A methionine sits in the middle of the site on this target, a helix-turn-helix protein from Acidaminococcaceae, surrounded by other hydrophobic side chains and bordered by glutamates.

Target sequence: MDGNLKGVGVRIRDARKKRGLSQAELAERLNISLSHMGDIETGRTNFGVDILMRITEVLQISADLLLRTDVPEVNAIFASEFQEITEGCTISEKEAMLQTLRSMKAVFIDNRKRK

The starting design is a 64-residue helical minibinder: SSAALREARRVFDRNRREDPGLARFVDAQERLLRFLARLGASEEELRQGARVAEAQFRRLRRSR

This is the structural model for those sequences.
């Protein structure tokens, strides 16, 4: 999907710039290579919840700025984490947890409408 | 440290004591809120999530 001009990588770069950090400085704080940081900001790499969480922590920003777009990579990361968190829950319990998640859906755009 | 998460912890601790058979569900709800907090959910969003989580806990108890 081509609709990622507002993709996660662009939002990370914008947040980094607002914090006054160079790409090298952010890479150093995240303990990753400059090349890897560049790939993240351009959307060229797969990265998981671990890296996303570290980025939001270092940049001290709400993850909703990174997750408010309809970006498939973000949805996949979230779905995988939800699946891990709900491991071992019954179907009724998983349905109940979805209600909790939906109450917060202003942060998580993928479920805000009909998708 | 989030004030919303500390408030939620007290409710969840009470829920676990009240119904140990739902403790795994309560643990999962707390883990979900902590994950969303690390992703930057606001304090208001976390409080709303905790309120719904408690309501679902009570609903599941009654459906047994």
């Amino acid at each position: 999907m081509d609709g990622n001009l507002k993709g996660v990588g662009v939002r990370i770069r914008d947040a980094r710039k607002k914090r006054g950090l160079s790409q090298a400085e952010l890479a150093e704080r995240l303990n990753i290579s400059l090349s890897h940081m560049g790939d993240i900001e351009t959307g060229r790499t797969n990265f998981g919840v671990d890296i996303l969480m570290r980025i939001t922590e270092v940049l001290q920003i709400s993850a909703d700025l990174l997750l408010r777009t309809d970006v498939p990579e973000v949805n996949a990361i979230f779905a995988s984490e939800f699946q891990e968190i709900t491991e071992g829950c019954t179907i009724s319990e998983k349905e109940a947890m979805l209600q909790t998640l939906r109450s917060m859906k202003a942060v998580f755009i993928d479920n805000r409408k009909r998708k | 440290s989030s004030a919303a998460l500390r408030e939620a912890r007290r409710v969840f601790d009470r829920n676990r004591r009240e119904d140990p058979g739902l403790a795994r569900f309560v643990d999962a709800q707390e883990r979900l809120l902590r994950f969303l907090a690390r992703l930057g959910a606001s304090e208001e969003e976390l409080r709303q999530g905790a309120r719904v989580a408690e309501a679902q806990f009570r609903r599941l108890r009654r459906s047994r």

All structures and outcomes here are computed, and none has been tested experimentally. Initially, the binder's second helix sets Phe25, Ala28, Gln29 and Leu32 around the target's Met97, while its third helix runs along the target from Ser92 to Val107. Every edit is made in the binder and compared with the reference, the best design so far.

## Valine at 28

With Ala28→Val, predicted affinity falls sharply. The alanine lies against the target's Ile85 and Met97, whereas the valine design has no reliably placed complex. A branched side chain may be too bulky where the helices meet.

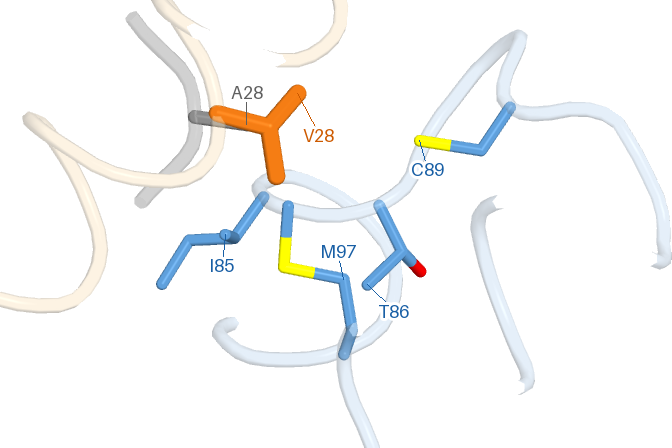
Ala28→Val near the target's Ile85 and Met97, with the old side chain gray, the new one orange and target residues blue. Throughout, dashed lines are the polar contacts of just the one model drawn; a bond that most other predictions lack is treated as absent in the text.

## Histidine at 56

Gln56→His makes predicted binding weaker. Both side chains touch the target's Ala96 and Gln99. Elsewhere, binder Val52 loses Gln99 and binder Leu39 gains the target's Phe78. The contacts offer no clear explanation.

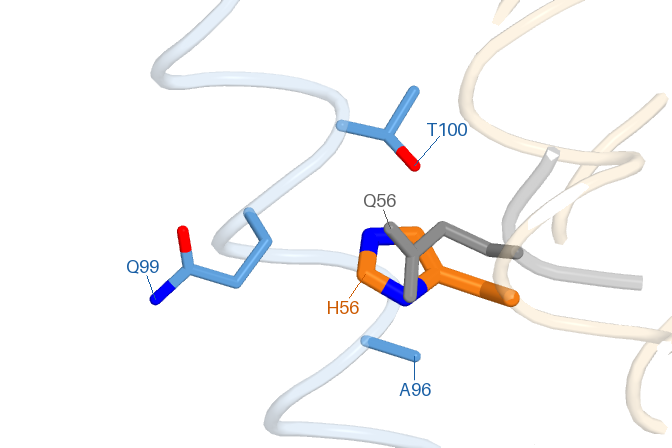
Gln56→His beside the target's Ala96, Gln99 and Thr100.

## Leucine at 25

Phe25→Leu is computed to be strongly unfavorable. The ring spans the target's Glu93, Ala96 and Met97, and with leucine the binder finds no dependable position. Hydrophobicity alone seems insufficient without the ring's broad face.

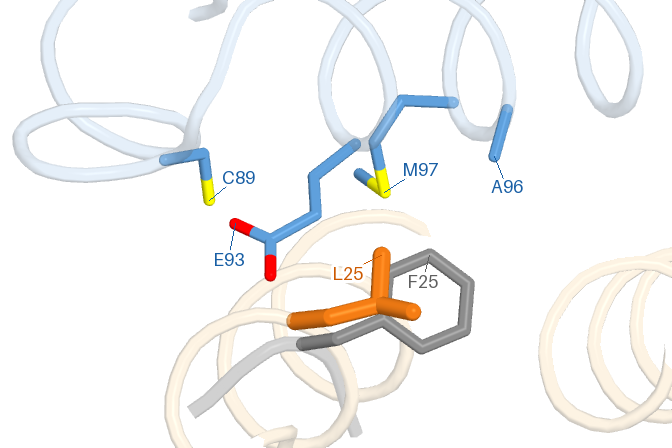
Phe25→Leu near the target's Glu93, Ala96 and Met97.

## Leucine at 28

Computed binding goes down steeply with Ala28→Leu. As with valine, the arrangement of the complex becomes uncertain, supporting the idea that the target's Ile85 and Met97 leave little room.

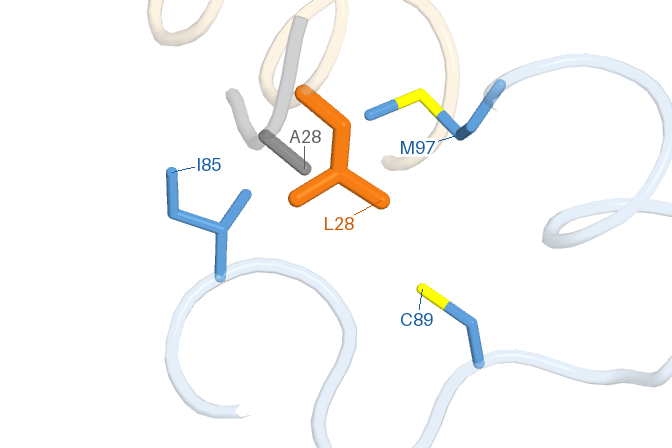
Ala28→Leu among the target's Ile85, Cys89 and Met97.

## Tyrosine at 29

For Gln29→Tyr, the modelled interaction gets much weaker. Glutamine rests on the target's Met97 and hydrogen-bonds to Thr100. The tyrosine design yields no trustworthy pose, perhaps because a rigid ring cannot fit where the slender amide does.

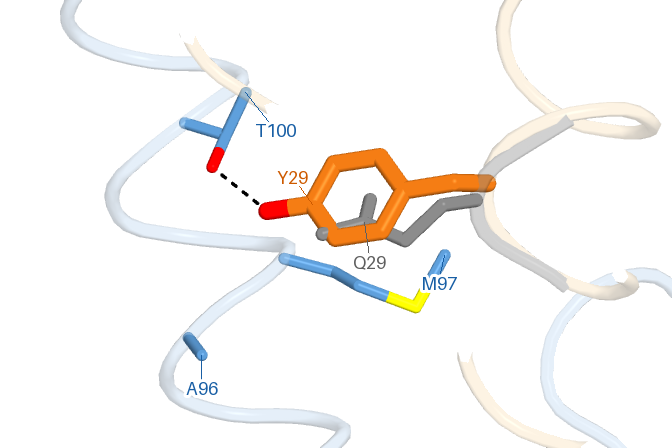
Gln29→Tyr beside the target's Ala96, Met97 and Thr100.

## Phenylalanine at 60

Predicted affinity rises with Leu60→Phe. Near the end of the third helix, the ring keeps leucine's contacts with the target's Ser92 and Glu93 and adds Ala96. Binder Leu32 also reaches the target's Leu101 and Met104, although binder Gln29 gives up its hydrogen bond. Fuller coverage of the target helix plausibly accounts for the gain, and this design becomes the reference.

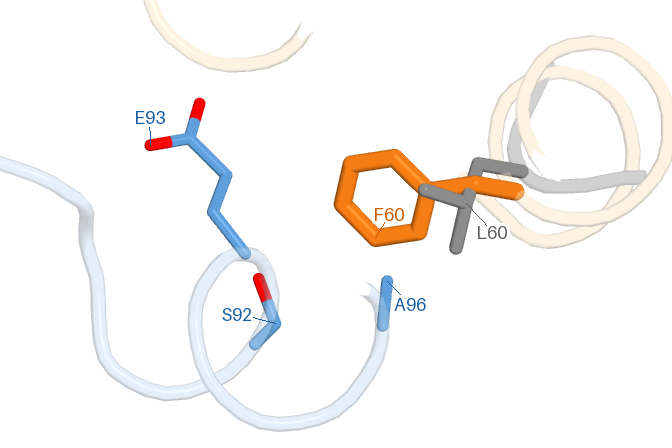
Leu60→Phe by the target's Ser92, Glu93 and Ala96, with the old binder laid onto the new pose.

## Arginine at 28

Ala28→Arg gives weaker predicted binding. In the reference, alanine touches only the target's Met97. Arginine adds Ile85 and Cys89 and hydrogen-bonds to the backbone of Ile85 and Glu87. However, binder Arg24 loses the target's Gly88 and Cys89, and binder Arg31 loses its backbone bond to Ile85. The flexible chain apparently finds room at its neighbors' expense.

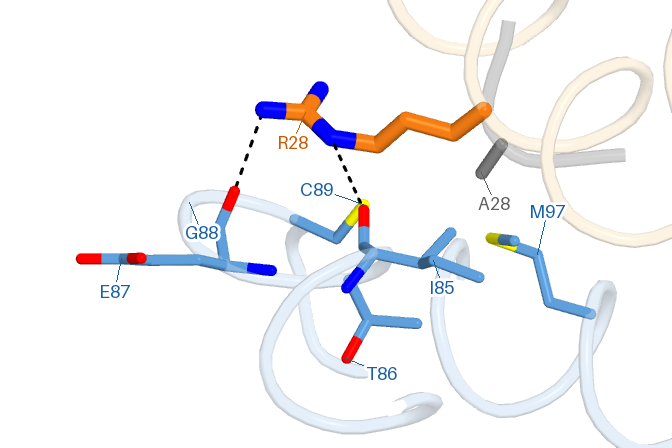
Ala28→Arg near the target's Ile85, Glu87, Cys89 and Met97.

## Methionine at 25

The modelled interaction gets weaker with Phe25→Met. Methionine retains the target's Glu93 but lets go of Ala96 and Met97. Binder Gln29 gains hydrogen bonds, while the salt bridge from binder Arg38 to the target's Glu81 disappears. Like leucine, methionine seems a poor substitute for a flat ring.

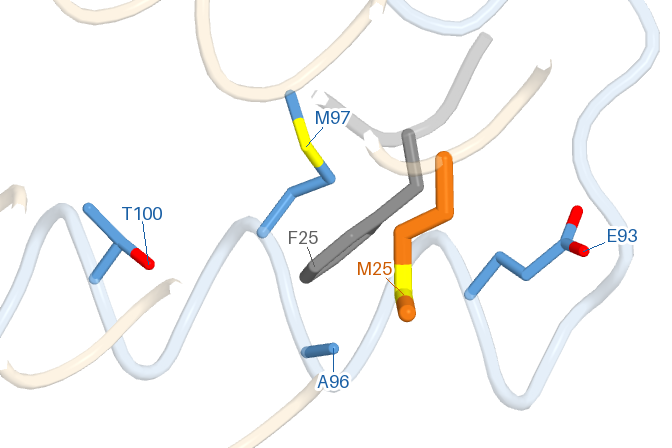
Phe25→Met near the target's Glu93, Ala96 and Met97.

## Aspartate at 45

Glu45→Asp leaves computed binding essentially unchanged. Glutamate touches the target's Asn111 and forms a salt bridge with Arg112. The shorter aspartate instead hydrogen-bonds to Asn111 and lies against Phe108. The exchange looks even, and the reference keeps glutamate.

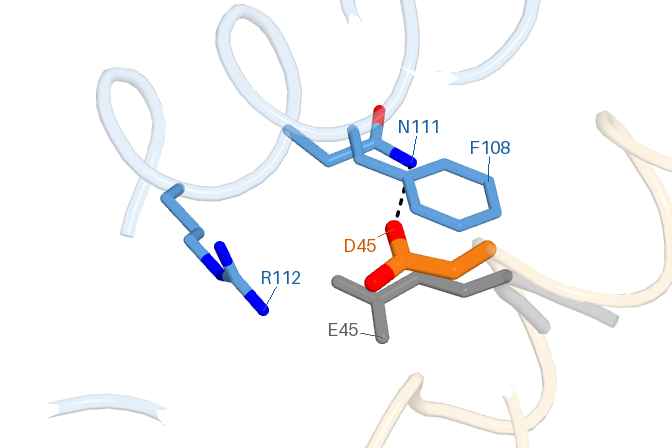
Glu45→Asp beside the target's Phe108, Asn111 and Arg112.

## Threonine at 53

Ala53→Thr is computed to be unfavorable. Alanine only grazes the target's Met104, and threonine only grazes Thr100. Binder Leu32, Glu45 and Gln48 lose the target's Met104, Asn111 and Val107, respectively, so the added branch may disturb how the helices sit.

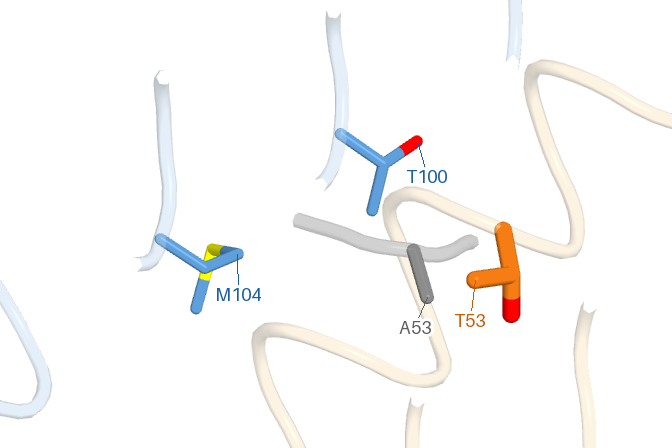
Ala53→Thr near the target's Thr100 and Met104.

## Isoleucine at 32

Predicted affinity falls a long way with Leu32→Ile. Leucine nestles among the target's Ile85, Met97, Thr100, Leu101 and Met104, but its isomer gives no credible complex. Shape probably matters here, since isoleucine branches closer to the backbone and also suits helices less well.

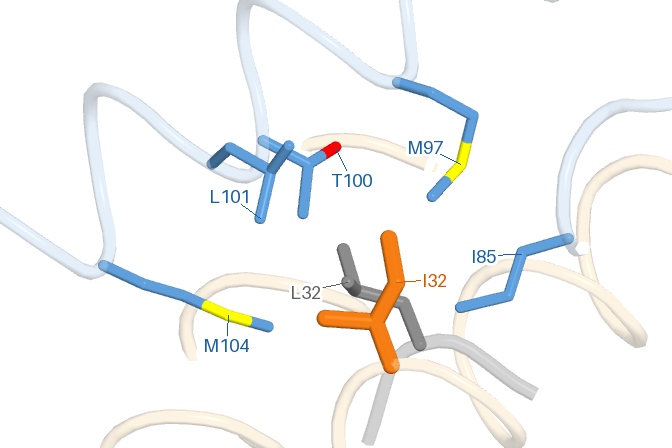
Leu32→Ile among the target's Ile85, Met97, Thr100, Leu101 and Met104.

## Phenylalanine at 39

With Leu39→Phe, computed binding goes down. Leucine contacts the target's Phe78, whereas the ring meets Val49, Leu52, Leu67 and Ile77. Meanwhile, binder Arg31 loses its backbone bond to Ile85 and binder Arg38 its salt bridge to Glu81. The wider hydrophobic contact may not repay those losses.

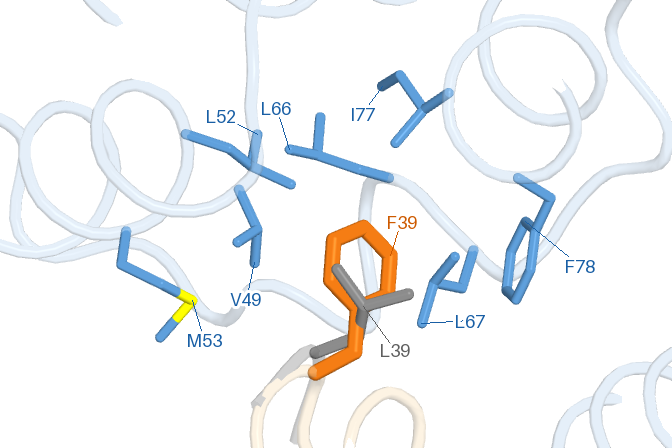
Leu39→Phe near the target's Val49, Leu52, Leu67, Ile77 and Phe78.

## Arginine at 35

Predicted binding is stronger with Phe35→Arg. Phenylalanine lies against the target's Val49, Phe78 and Glu81. Arginine lays its chain along Ile77, Glu81 and Ile85 and forms salt bridges with Glu81 and Glu84, which seems to suit this partly greasy, partly acidic surface.

The pose also shifts. Binder Leu32 gains the target's Ile77 and binder Leu36 gains Glu73 and Val74, while binder Arg38 loses Glu81. The benefit may therefore extend beyond charge pairing. This is the new reference.

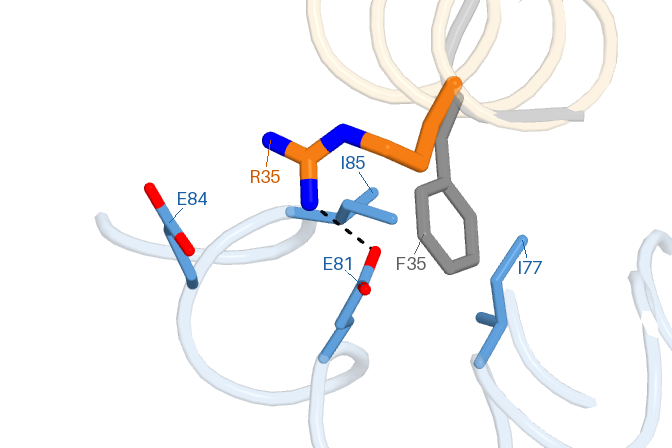
Phe35→Arg by the target's Ile77, Glu81, Glu84 and Ile85, with the old binder laid onto the new pose.

## Serine at 56

Predicted affinity holds steady with Gln56→Ser. Glutamine now touches the target's Gln99 and Thr100 and hydrogen-bonds to Ser103, while serine touches and hydrogen-bonds to Thr100. The position appears to accept a small polar group more readily than histidine's ring, though that was tried before the pose shifted. Glutamine stays.

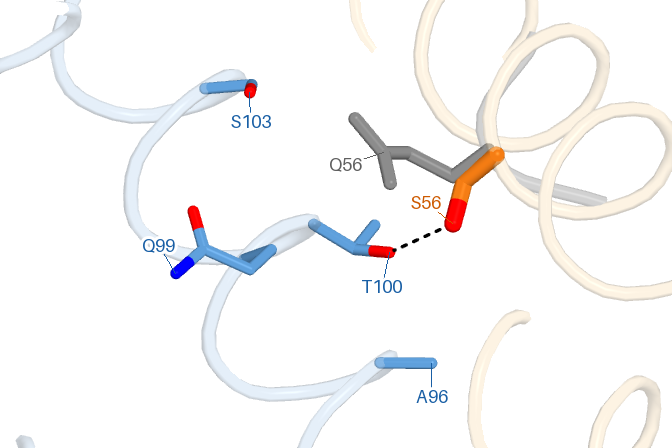
Gln56→Ser near the target's Gln99, Thr100 and Ser103.

## Lysine at 9

Arg9→Lys is computed to be about neutral. Neither side chain makes lasting contact with the target from the first helix, and the charge is conserved. The reference retains arginine.

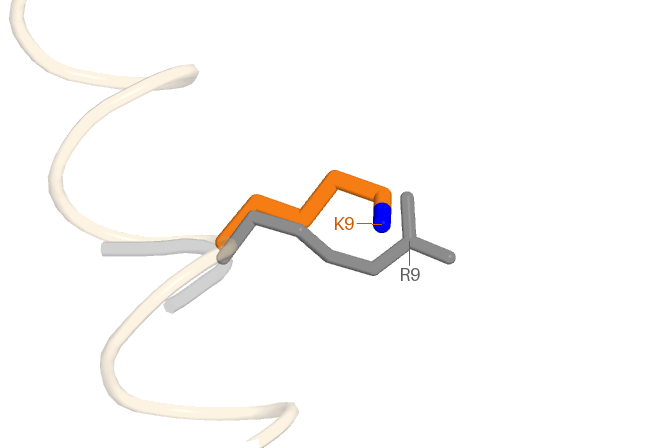
Arg9→Lys, with no target residue close enough to draw.

## Arginine at 32

Leu32→Arg makes predicted binding far weaker. Leucine is now enclosed by the target's Ile77, Ile85, Met97, Leu101 and Met104, and arginine leaves the pose undetermined. Burying a charge there is probably costly, on top of losing the shape that isoleucine also lacks.

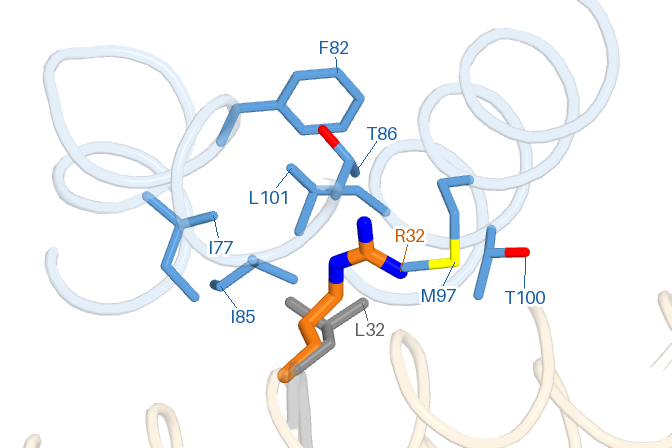
Leu32→Arg among the target's Ile77, Ile85, Met97 and Leu101, with the variant laid onto the earlier design's pose.

## Valine at 41

With Ala41→Val, the modelled interaction gets stronger. From the loop between the second and third helices, alanine merely brushes the target's Glu73 and Phe108, while valine settles against Glu73. Binder Glu45 no longer sits close to Glu73's like charge, although binder Arg35 loses its salt bridge to Glu84. Closer packing and less repulsion could both contribute, and the edit is kept.

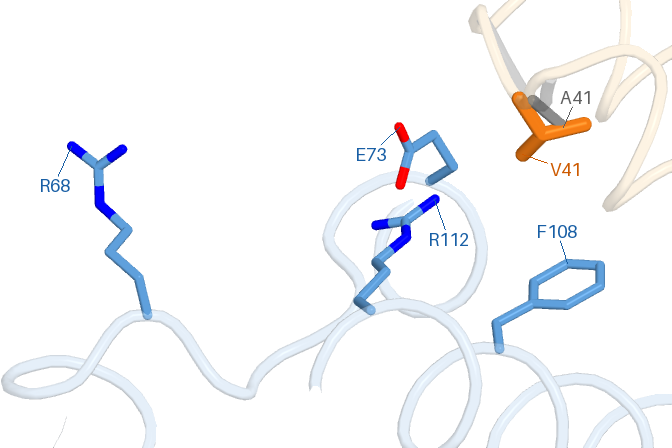
Ala41→Val near the target's Glu73 and Phe108.

## What the target wants

The best design carries Leu60→Phe/Phe35→Arg/Ala41→Val. Its predicted binding is much stronger than the starting design's, and its interface is confidently modelled.

Final sequence: SSAALREARRVFDRNRREDPGLARFVDAQERLLRRLARLGVSEEELRQGARVAEAQFRRFRRSR

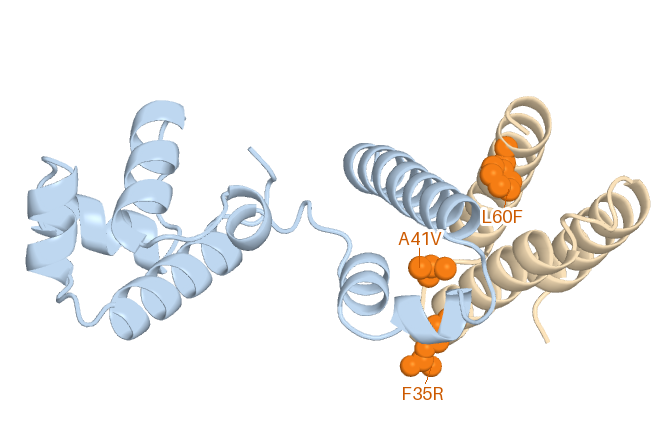
The final complex, with the target pale blue, the binder pale orange and side chains that differ from the start as orange spheres.

The predictions favor a closely fitted hydrophobic center on the binder's second helix: leucine at 32 among the target's Ile77, Ile85, Met97, Leu101 and Met104, phenylalanine at 25 across Ala96 and Met97, and a small alanine at 28.

Around that center, they favor an aromatic ring at binder position 60 over the target's Ser92 to Ala96, arginine at 35 facing Glu81, and valine at 41 against Glu73. Binder positions 45 and 56 are more forgiving, accepting either acidic residue at 45 and glutamine or serine at 56. Binder Arg24, Arg31 and Glu44 add polar links to the target's Glu93, the Ile85 backbone and Lys115, respectively, though none is itself edited.

The predictions argue against enlarging the binder's Ala28 or Ala53, replacing Phe25 with leucine or methionine, changing the shape or charge of Leu32, and placing the rings tried here at 29, 39 or 56. Extra contacts at one position can come with weaker predicted binding when others are lost nearby.